# Substitutions in a minibinder against NhaX

The starting design was a 92-residue minibinder set against stress response protein NhaX from Pectinidae. All structures and binding effects were computed rather than measured, and may be mistaken.

Target: MVVLICMDGSKHSDYALKYYRDHIHQQSNRVYVVHCAHYHTEHWQTFSMTPADSAVLQSMIDKDIERISKVVTHLKATIDDLQLTAEIIKVHGNPGHALVEKSKTIGASMIVVGSRGVGTVRRTFLGSVSDYLVHHAHMPVLVCKHPQDI

Starting design: MSKKKKKKLKKGGLYEEVYEINGKEFIVIVNLDEGKLILMDENGGIFYFNFDKEKVKKSLKNLIEIFKDRDKDMVEFLEAVLELVDELEEEQ

Predicted structure:
């Protein structure tokens, strides 16, 4: 079966991958680790094209590139530590939408996602991405709750 | 294999059953208002299904196949959930 694992480099997503490896994984499964790379492009429209604004915008872009590179490096290390074979795919745009569309494109039979602790709101064990996936995915969503959040 | 099924509690469109299988607790929740089936194991796994009767049964059978050589207690639970889904379809 084809498995899509949502990862963002957090301890919660690392635990979700470990839960998948320990309880679900079979050698015949094809594993895709998908990271939604978010660039803070929404602020680009508020800058003028002065040299000072261009320098600030470039610094913001460079910070996003560095952050995403560190996440991908962490994902590679985590996959290797668990002795898994997985393809890492980056997607862009709105995380929930991009993940649902990717899951359809690759023909995923299951989506695996970590549960994030969120503030004091009603959705205290589901993050915005996991909440979107459980409502919109076309296949089962496995939400892995980190032991510290139980 | 012995299993124990506690009496279900229904609040509005929510139907909950608790299974005790070999000292482990498993929970199934059917949310008829939102069209969801939710399965919880004691290891922190929470499986969410959008309620589409044929897709749900196919997904449950696939999970049974995954767990059959890994966790017999999970298989017993998933088979009970599959029967529950069939019973709920007959009532409609």
């Amino acid at each position: 079966m084809v498995v899509l694992i949502c990862m963002d480099g957090s301890k919660h997503s690392d635990y979700a991958l470990k839960y998948y490896r320990d309880h679900i994984h079979q050698q015949s499964n094809r594993v895709y680790v998908v990271h939604c790379a978010h660039y803070h492009t929404e602020h680009w429209q508020t800058f003028s094209m002065t040299p000072a604004d261009s320098a600030v915008l470039q610094s913001m872009i460079d910070k996003d590139i560095e952050r995403i590179s560190k996440v991908v490096t962490h994902l590679k290390a985590t996959i290797d530590d668990l002795q898994l074979t997985a393809e890492i795919i980056k997607v862009h745009g709105n995380p929930g939408h991009a993940l649902v569309e990717k899951s359809k494109t690759i023909g995923a039979s299951m989506i695996v996602v970590g549960s994030r602790g969120v503030g004091t709101v009603r959705r205290t064990f589901l993050g915005s991405v996991s909440d979107y996936l459980v409502h919109h995915a076309h296949m089962p969503v496995l939400v892995c709750k980190h032991p510290q959040d139980i | 294999m012995s299993k124990k099924k506690k009496k279900k509690l229904k609040k509005g469109g929510l139907y909950e059953e608790v299974y005790e299988i070999n000292g482990k607790e498993f929970i199934v929740i059917v949310n008829l208002d939102e069209g969801k089936l939710i399965l919880m194991d004691e290891n922190g796994g929470i499986f969410y299904f959008n309620f589409d009767k044929e897709k749900v049964k196919k997904s449950l059978k696939n999970l049974i196949e995954i767990f059959k050589d890994r966790d017999k207690d999970m298989v017993e639970f998933l088979e009970a959930v599959l029967e529950l889904v069939d019973e709920l379809e007959e009532e409609q």

The binder's fifth strand paired with a target strand, with backbone hydrogen bonds from I46 to target V143 and from Y48 to target V141. Binder F47 and F49 rested on target L142 and P140, while I66, F67 and R70 met the target around H23 and I24. Each round altered the template, meaning the best design so far.

## Round 1: N50R

The predicted outcome of N50R for target engagement was essentially no change. At this fifth-strand position, arginine traded asparagine's hydrogen bond to the backbone of target A137 for one to that of H135, apparently an even exchange. The template kept N50.

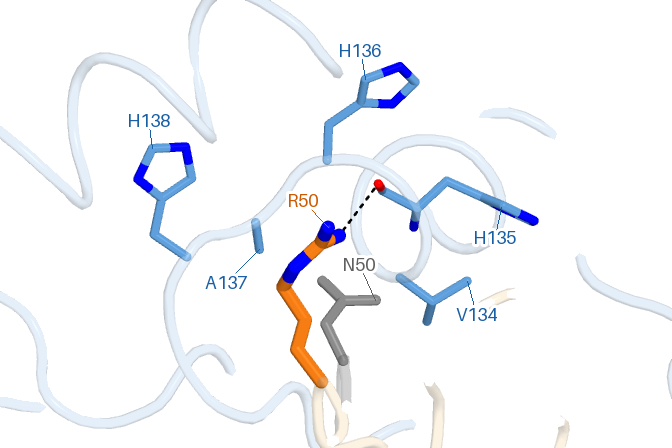
N50R near target H135 and A137, with the old side chain gray, the new one orange and target residues blue. Only one of the repeated predictions is pictured each time, with dashes for its possible hydrogen bonds; a bond that most other predictions lack is treated as absent in the text.

## Round 2: I46E

I46E was expected to improve binding. Glutamate preserved the backbone pairing with target V143, added a hydrogen bond to T124, and lay against K145 in a salt bridge. An acid probably suited these polar neighbors better than isoleucine did. E46 entered the template.

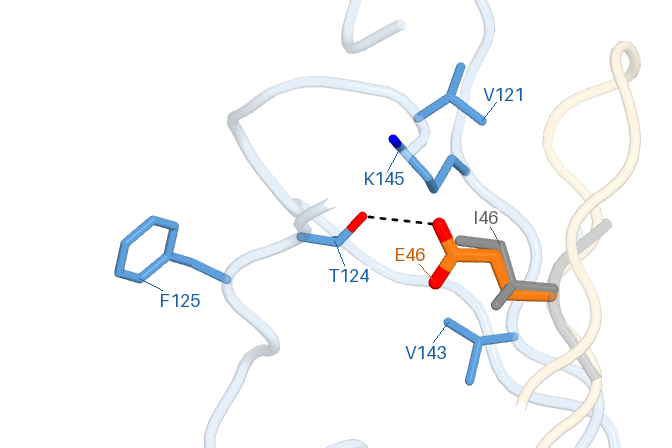
I46E with target T124, V143 and K145.

## Round 3: G44W

Predicted affinity following G44W turned out lower. The loop glycine had formed a backbone hydrogen bond with target K145, whereas the variant could not be placed reliably. Tryptophan may have crowded the loop or restricted its backbone, and G44 stayed.

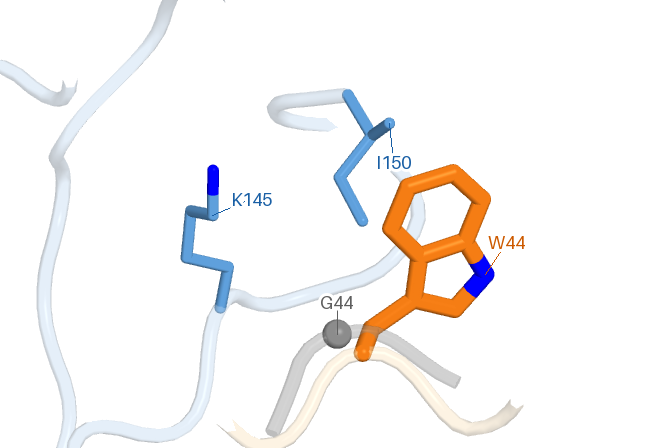
G44W beside target K145 and I150.

## Round 4: Y48F

The Y48F variant's modelled binding underperformed the template. Tyrosine had lain against target V134 and V143 while pairing with the V141 backbone. Phenylalanine removed only the hydroxyl, but its binding arrangement was too uncertain to show why that mattered. Y48 remained.

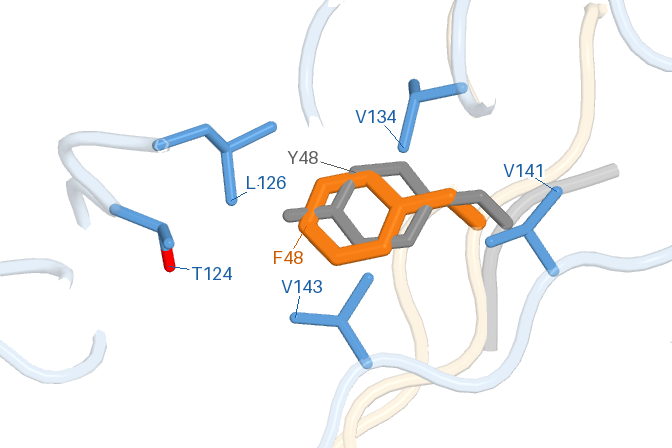
Y48F among target V134, V141 and V143.

## Round 5: G45L

For predicted engagement, G45L was a loss. This fifth-strand glycine had only grazed target Y19, L142 and V143. No trustworthy complex emerged with leucine, so lack of room for a side chain was only a possible explanation. G45 was kept.

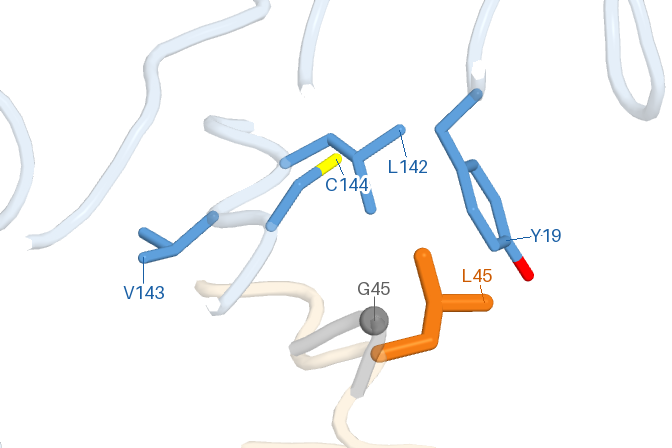
G45L near target Y19, L142 and V143.

## Round 6: E46L

E46L was expected to weaken binding greatly, and left the binder's placement in doubt. Leucine could supply neither glutamate's salt bridge to target K145 nor its hydrogen bond to T124. With isoleucine also inferior, the position appeared to prefer an acid over a hydrophobic side chain. E46 stayed.

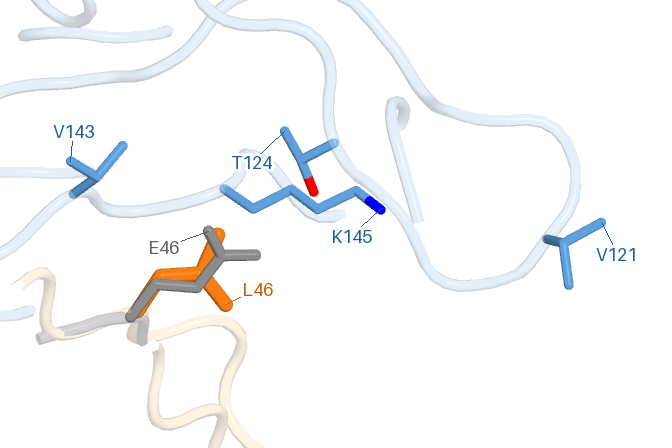
E46L with target T124, V143 and K145.

## Round 7: L14Y

Computed affinity following L14Y turned out much higher. Neither residue at this second-strand position touched the target consistently, so contacts did not explain the gain, though an effect on the binder's own sheet was conceivable. Y14 joined the template.

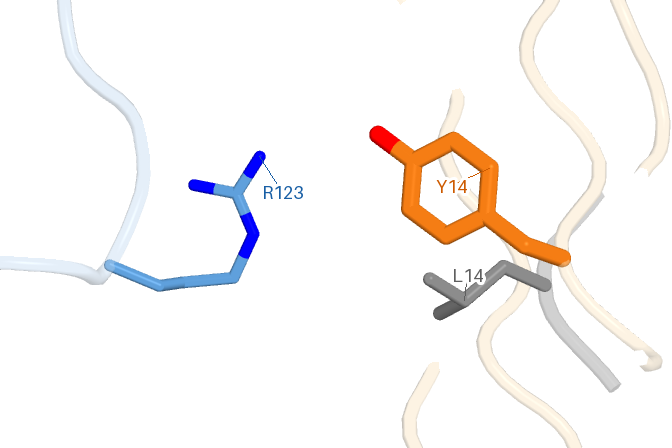
L14Y near target R123.

## Round 8: N22D

In predicted binding, the N22D variant fell far short of the template. This binder loop position lay away from the target with either residue. The added negative charge may have unsettled the binder itself, but the interface offered no explanation. N22 was retained.

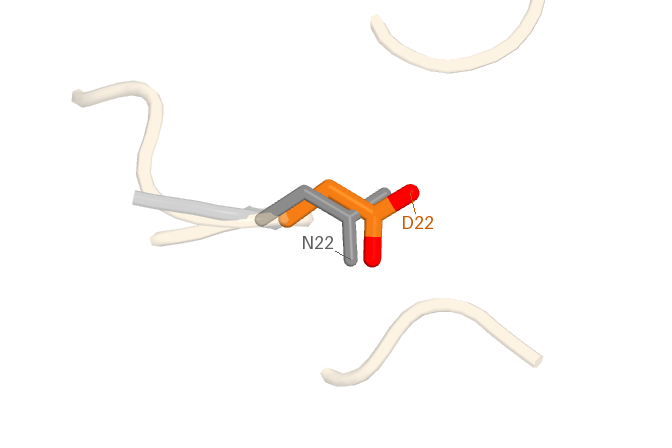
N22D, with no target residue close enough to draw.

## Round 9: V81A

The modelled outcome of V81A was a large loss. Neither residue engaged the target from the binder's second helix, yet binder R70 stopped resting against target I24. The smaller alanine may have loosened the packing that supported that region. V81 stayed.

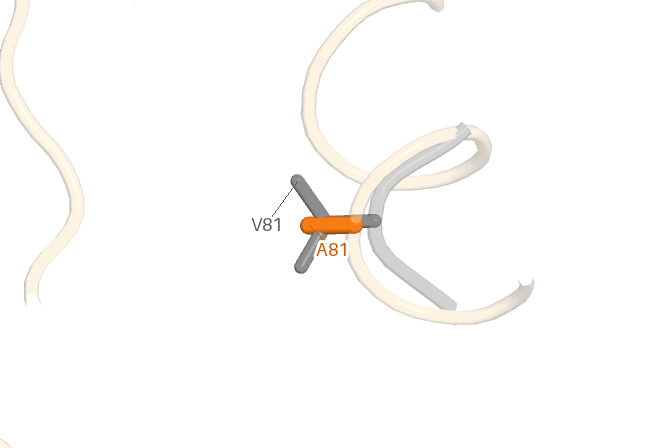
V81A, with no target residue within drawing range.

## Round 10: N62M

N62M was expected to leave binding about as it was. Methionine reached from the first helix to target M1, where asparagine had no lasting contact, but binder N43 lost its backbone hydrogen bond to target Y15. These changes may have offset each other, and the template kept N62.

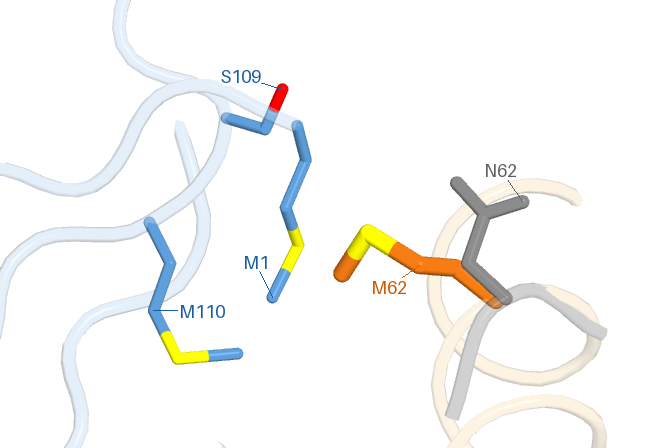
N62M near target M1, S109 and M110.

## Round 11: Y48F

Predicted affinity following Y48F, now in the template containing Y14, turned out far lower. Phenylalanine kept tyrosine's contacts with target V134, V141 and V143. Elsewhere, binder K36 gained packing against target V134, while binder F47 lost touch with target I24. The hydroxyl seemed to matter, although these small shifts did not establish why. Y48 remained.

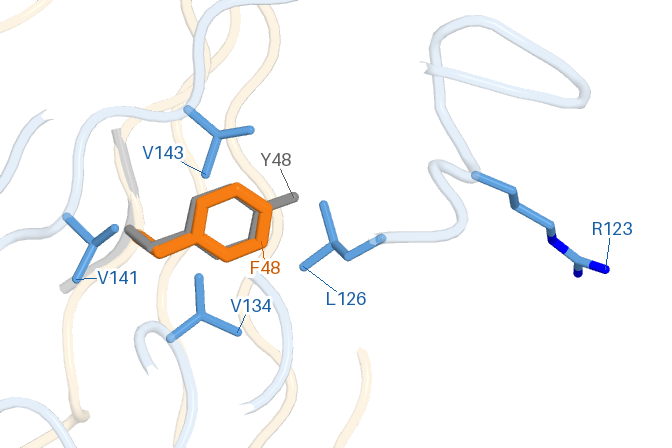
Y48F with target L126, V134, V141 and V143.

## Round 12: N50R

On this template, the N50R variant underperformed in modelled binding. Arginine gave up the hydrogen bond to the target A137 backbone and merely brushed H135 through H138. Hydrogen bonds from binder K36 to target V134 and from binder N43 to target Y15 also disappeared. Losing these without a replacement plausibly explained the decline, and N50 stayed.

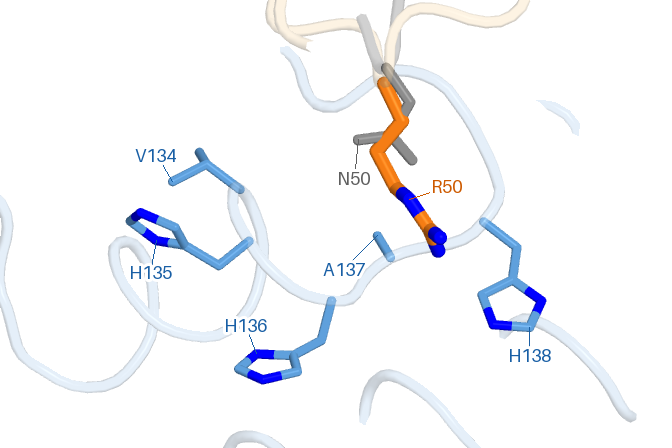
N50R alongside target H135 through H138.

## Round 13: K36L

The predicted outcome of K36L was an improvement. The fourth-strand lysine had hydrogen-bonded to the target V134 backbone and leaned on H135. Leucine only skimmed both, but binder Y48 gained contact with target L126. Removing a charge beside this hydrophobic patch may have let the tyrosine settle more closely. L36 was carried forward.

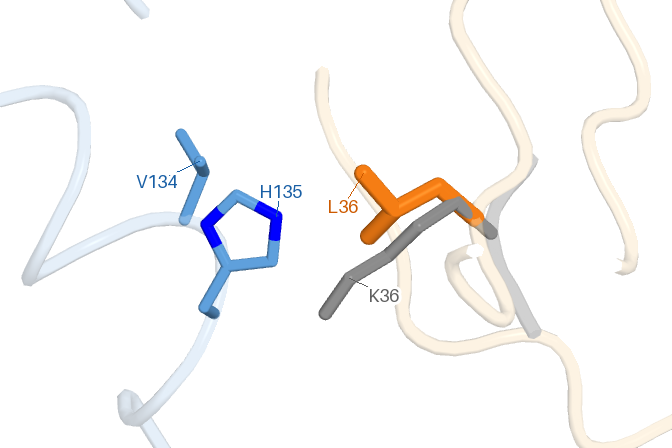
K36L beside target V134 and H135.

## Round 14: S59D

S59D was expected to strengthen binding. In the first helix, serine had scarcely reached target P140, whereas aspartate sat against it. Binder L36 also closed on target H135, and binder E46 on target V143. With no new salt bridge, a snugger fit seemed the likelier cause. D59 entered the template.

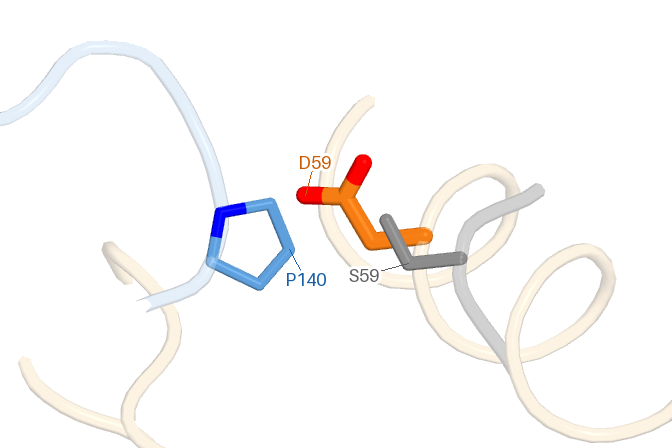
S59D beside target P140.

## Round 15: R70S

Computed affinity following R70S turned out lower. From its loop, arginine had hydrogen-bonded to the target backbone from D22 through H25 and lain across H23 and I24. Serine, presumably too short, kept none of this, and the packing newly gained by binder L36 and E46 also vanished. R70 was retained.

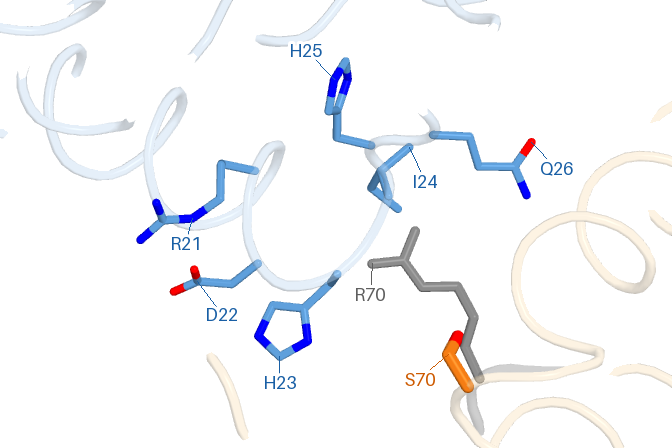
R70S facing target D22 through H25.

## Round 16: N50R

With L36 and D59 present, the N50R variant's predicted binding paralleled the template's. Arginine again replaced the hydrogen bond to the target A137 backbone with one to that of H135, this time also packing against that histidine. It appeared to break even whenever it found a replacement bond. N50 stayed.

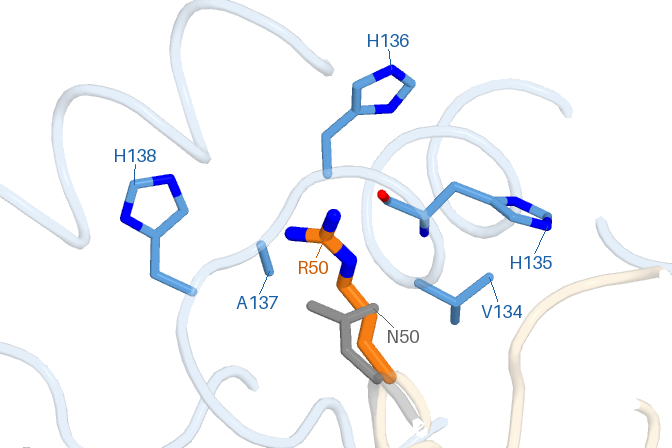
N50R with target H135 and A137.

## The final design and what the target favored

The best design carried L14Y/K36L/I46E/S59D. It was predicted to bind far better than the start, with a confidently modelled interface.

Final design: MSKKKKKKLKKGGYYEEVYEINGKEFIVIVNLDEGLLILMDENGGEFYFNFDKEKVKKDLKNLIEIFKDRDKDMVEFLEAVLELVDELEEEQ

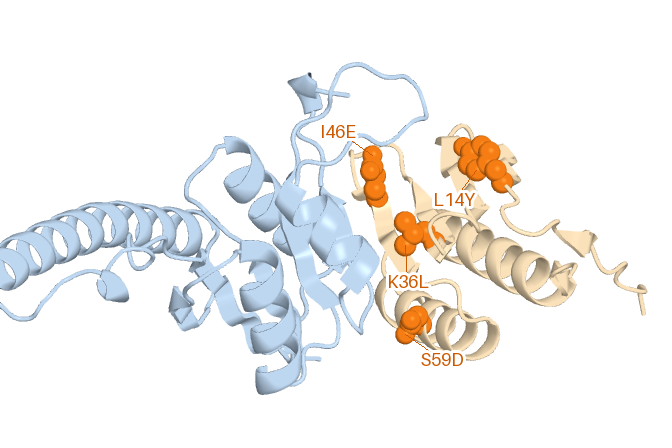
The whole final complex, with the target pale blue, the binder pale orange and side chains differing from the start as orange spheres.

The predictions favored a binder strand paired with target V141 and V143. It carried an acid at binder position 46 facing target K145, and tyrosine at 48 against target L126, V134 and V143. Binder F47 and F49, never varied, covered target L142 and P140.

Around that strand, they favored arginine at binder 70 for the target's D22 to H25 backbone, alongside the untested I66 and F67 on target I24. Leucine at 36 suited target H135, aspartate at 59 suited target P140, and asparagine at 50 sufficed for the target A137 backbone. Binder Y14, N22 and V81 were preferred despite lacking steady target contacts.

The predictions argued against bulky replacements for binder G44 and G45, hydrophobic residues at 46, removing the Y48 hydroxyl, shortening R70 or V81, and adding an acid at binder 22.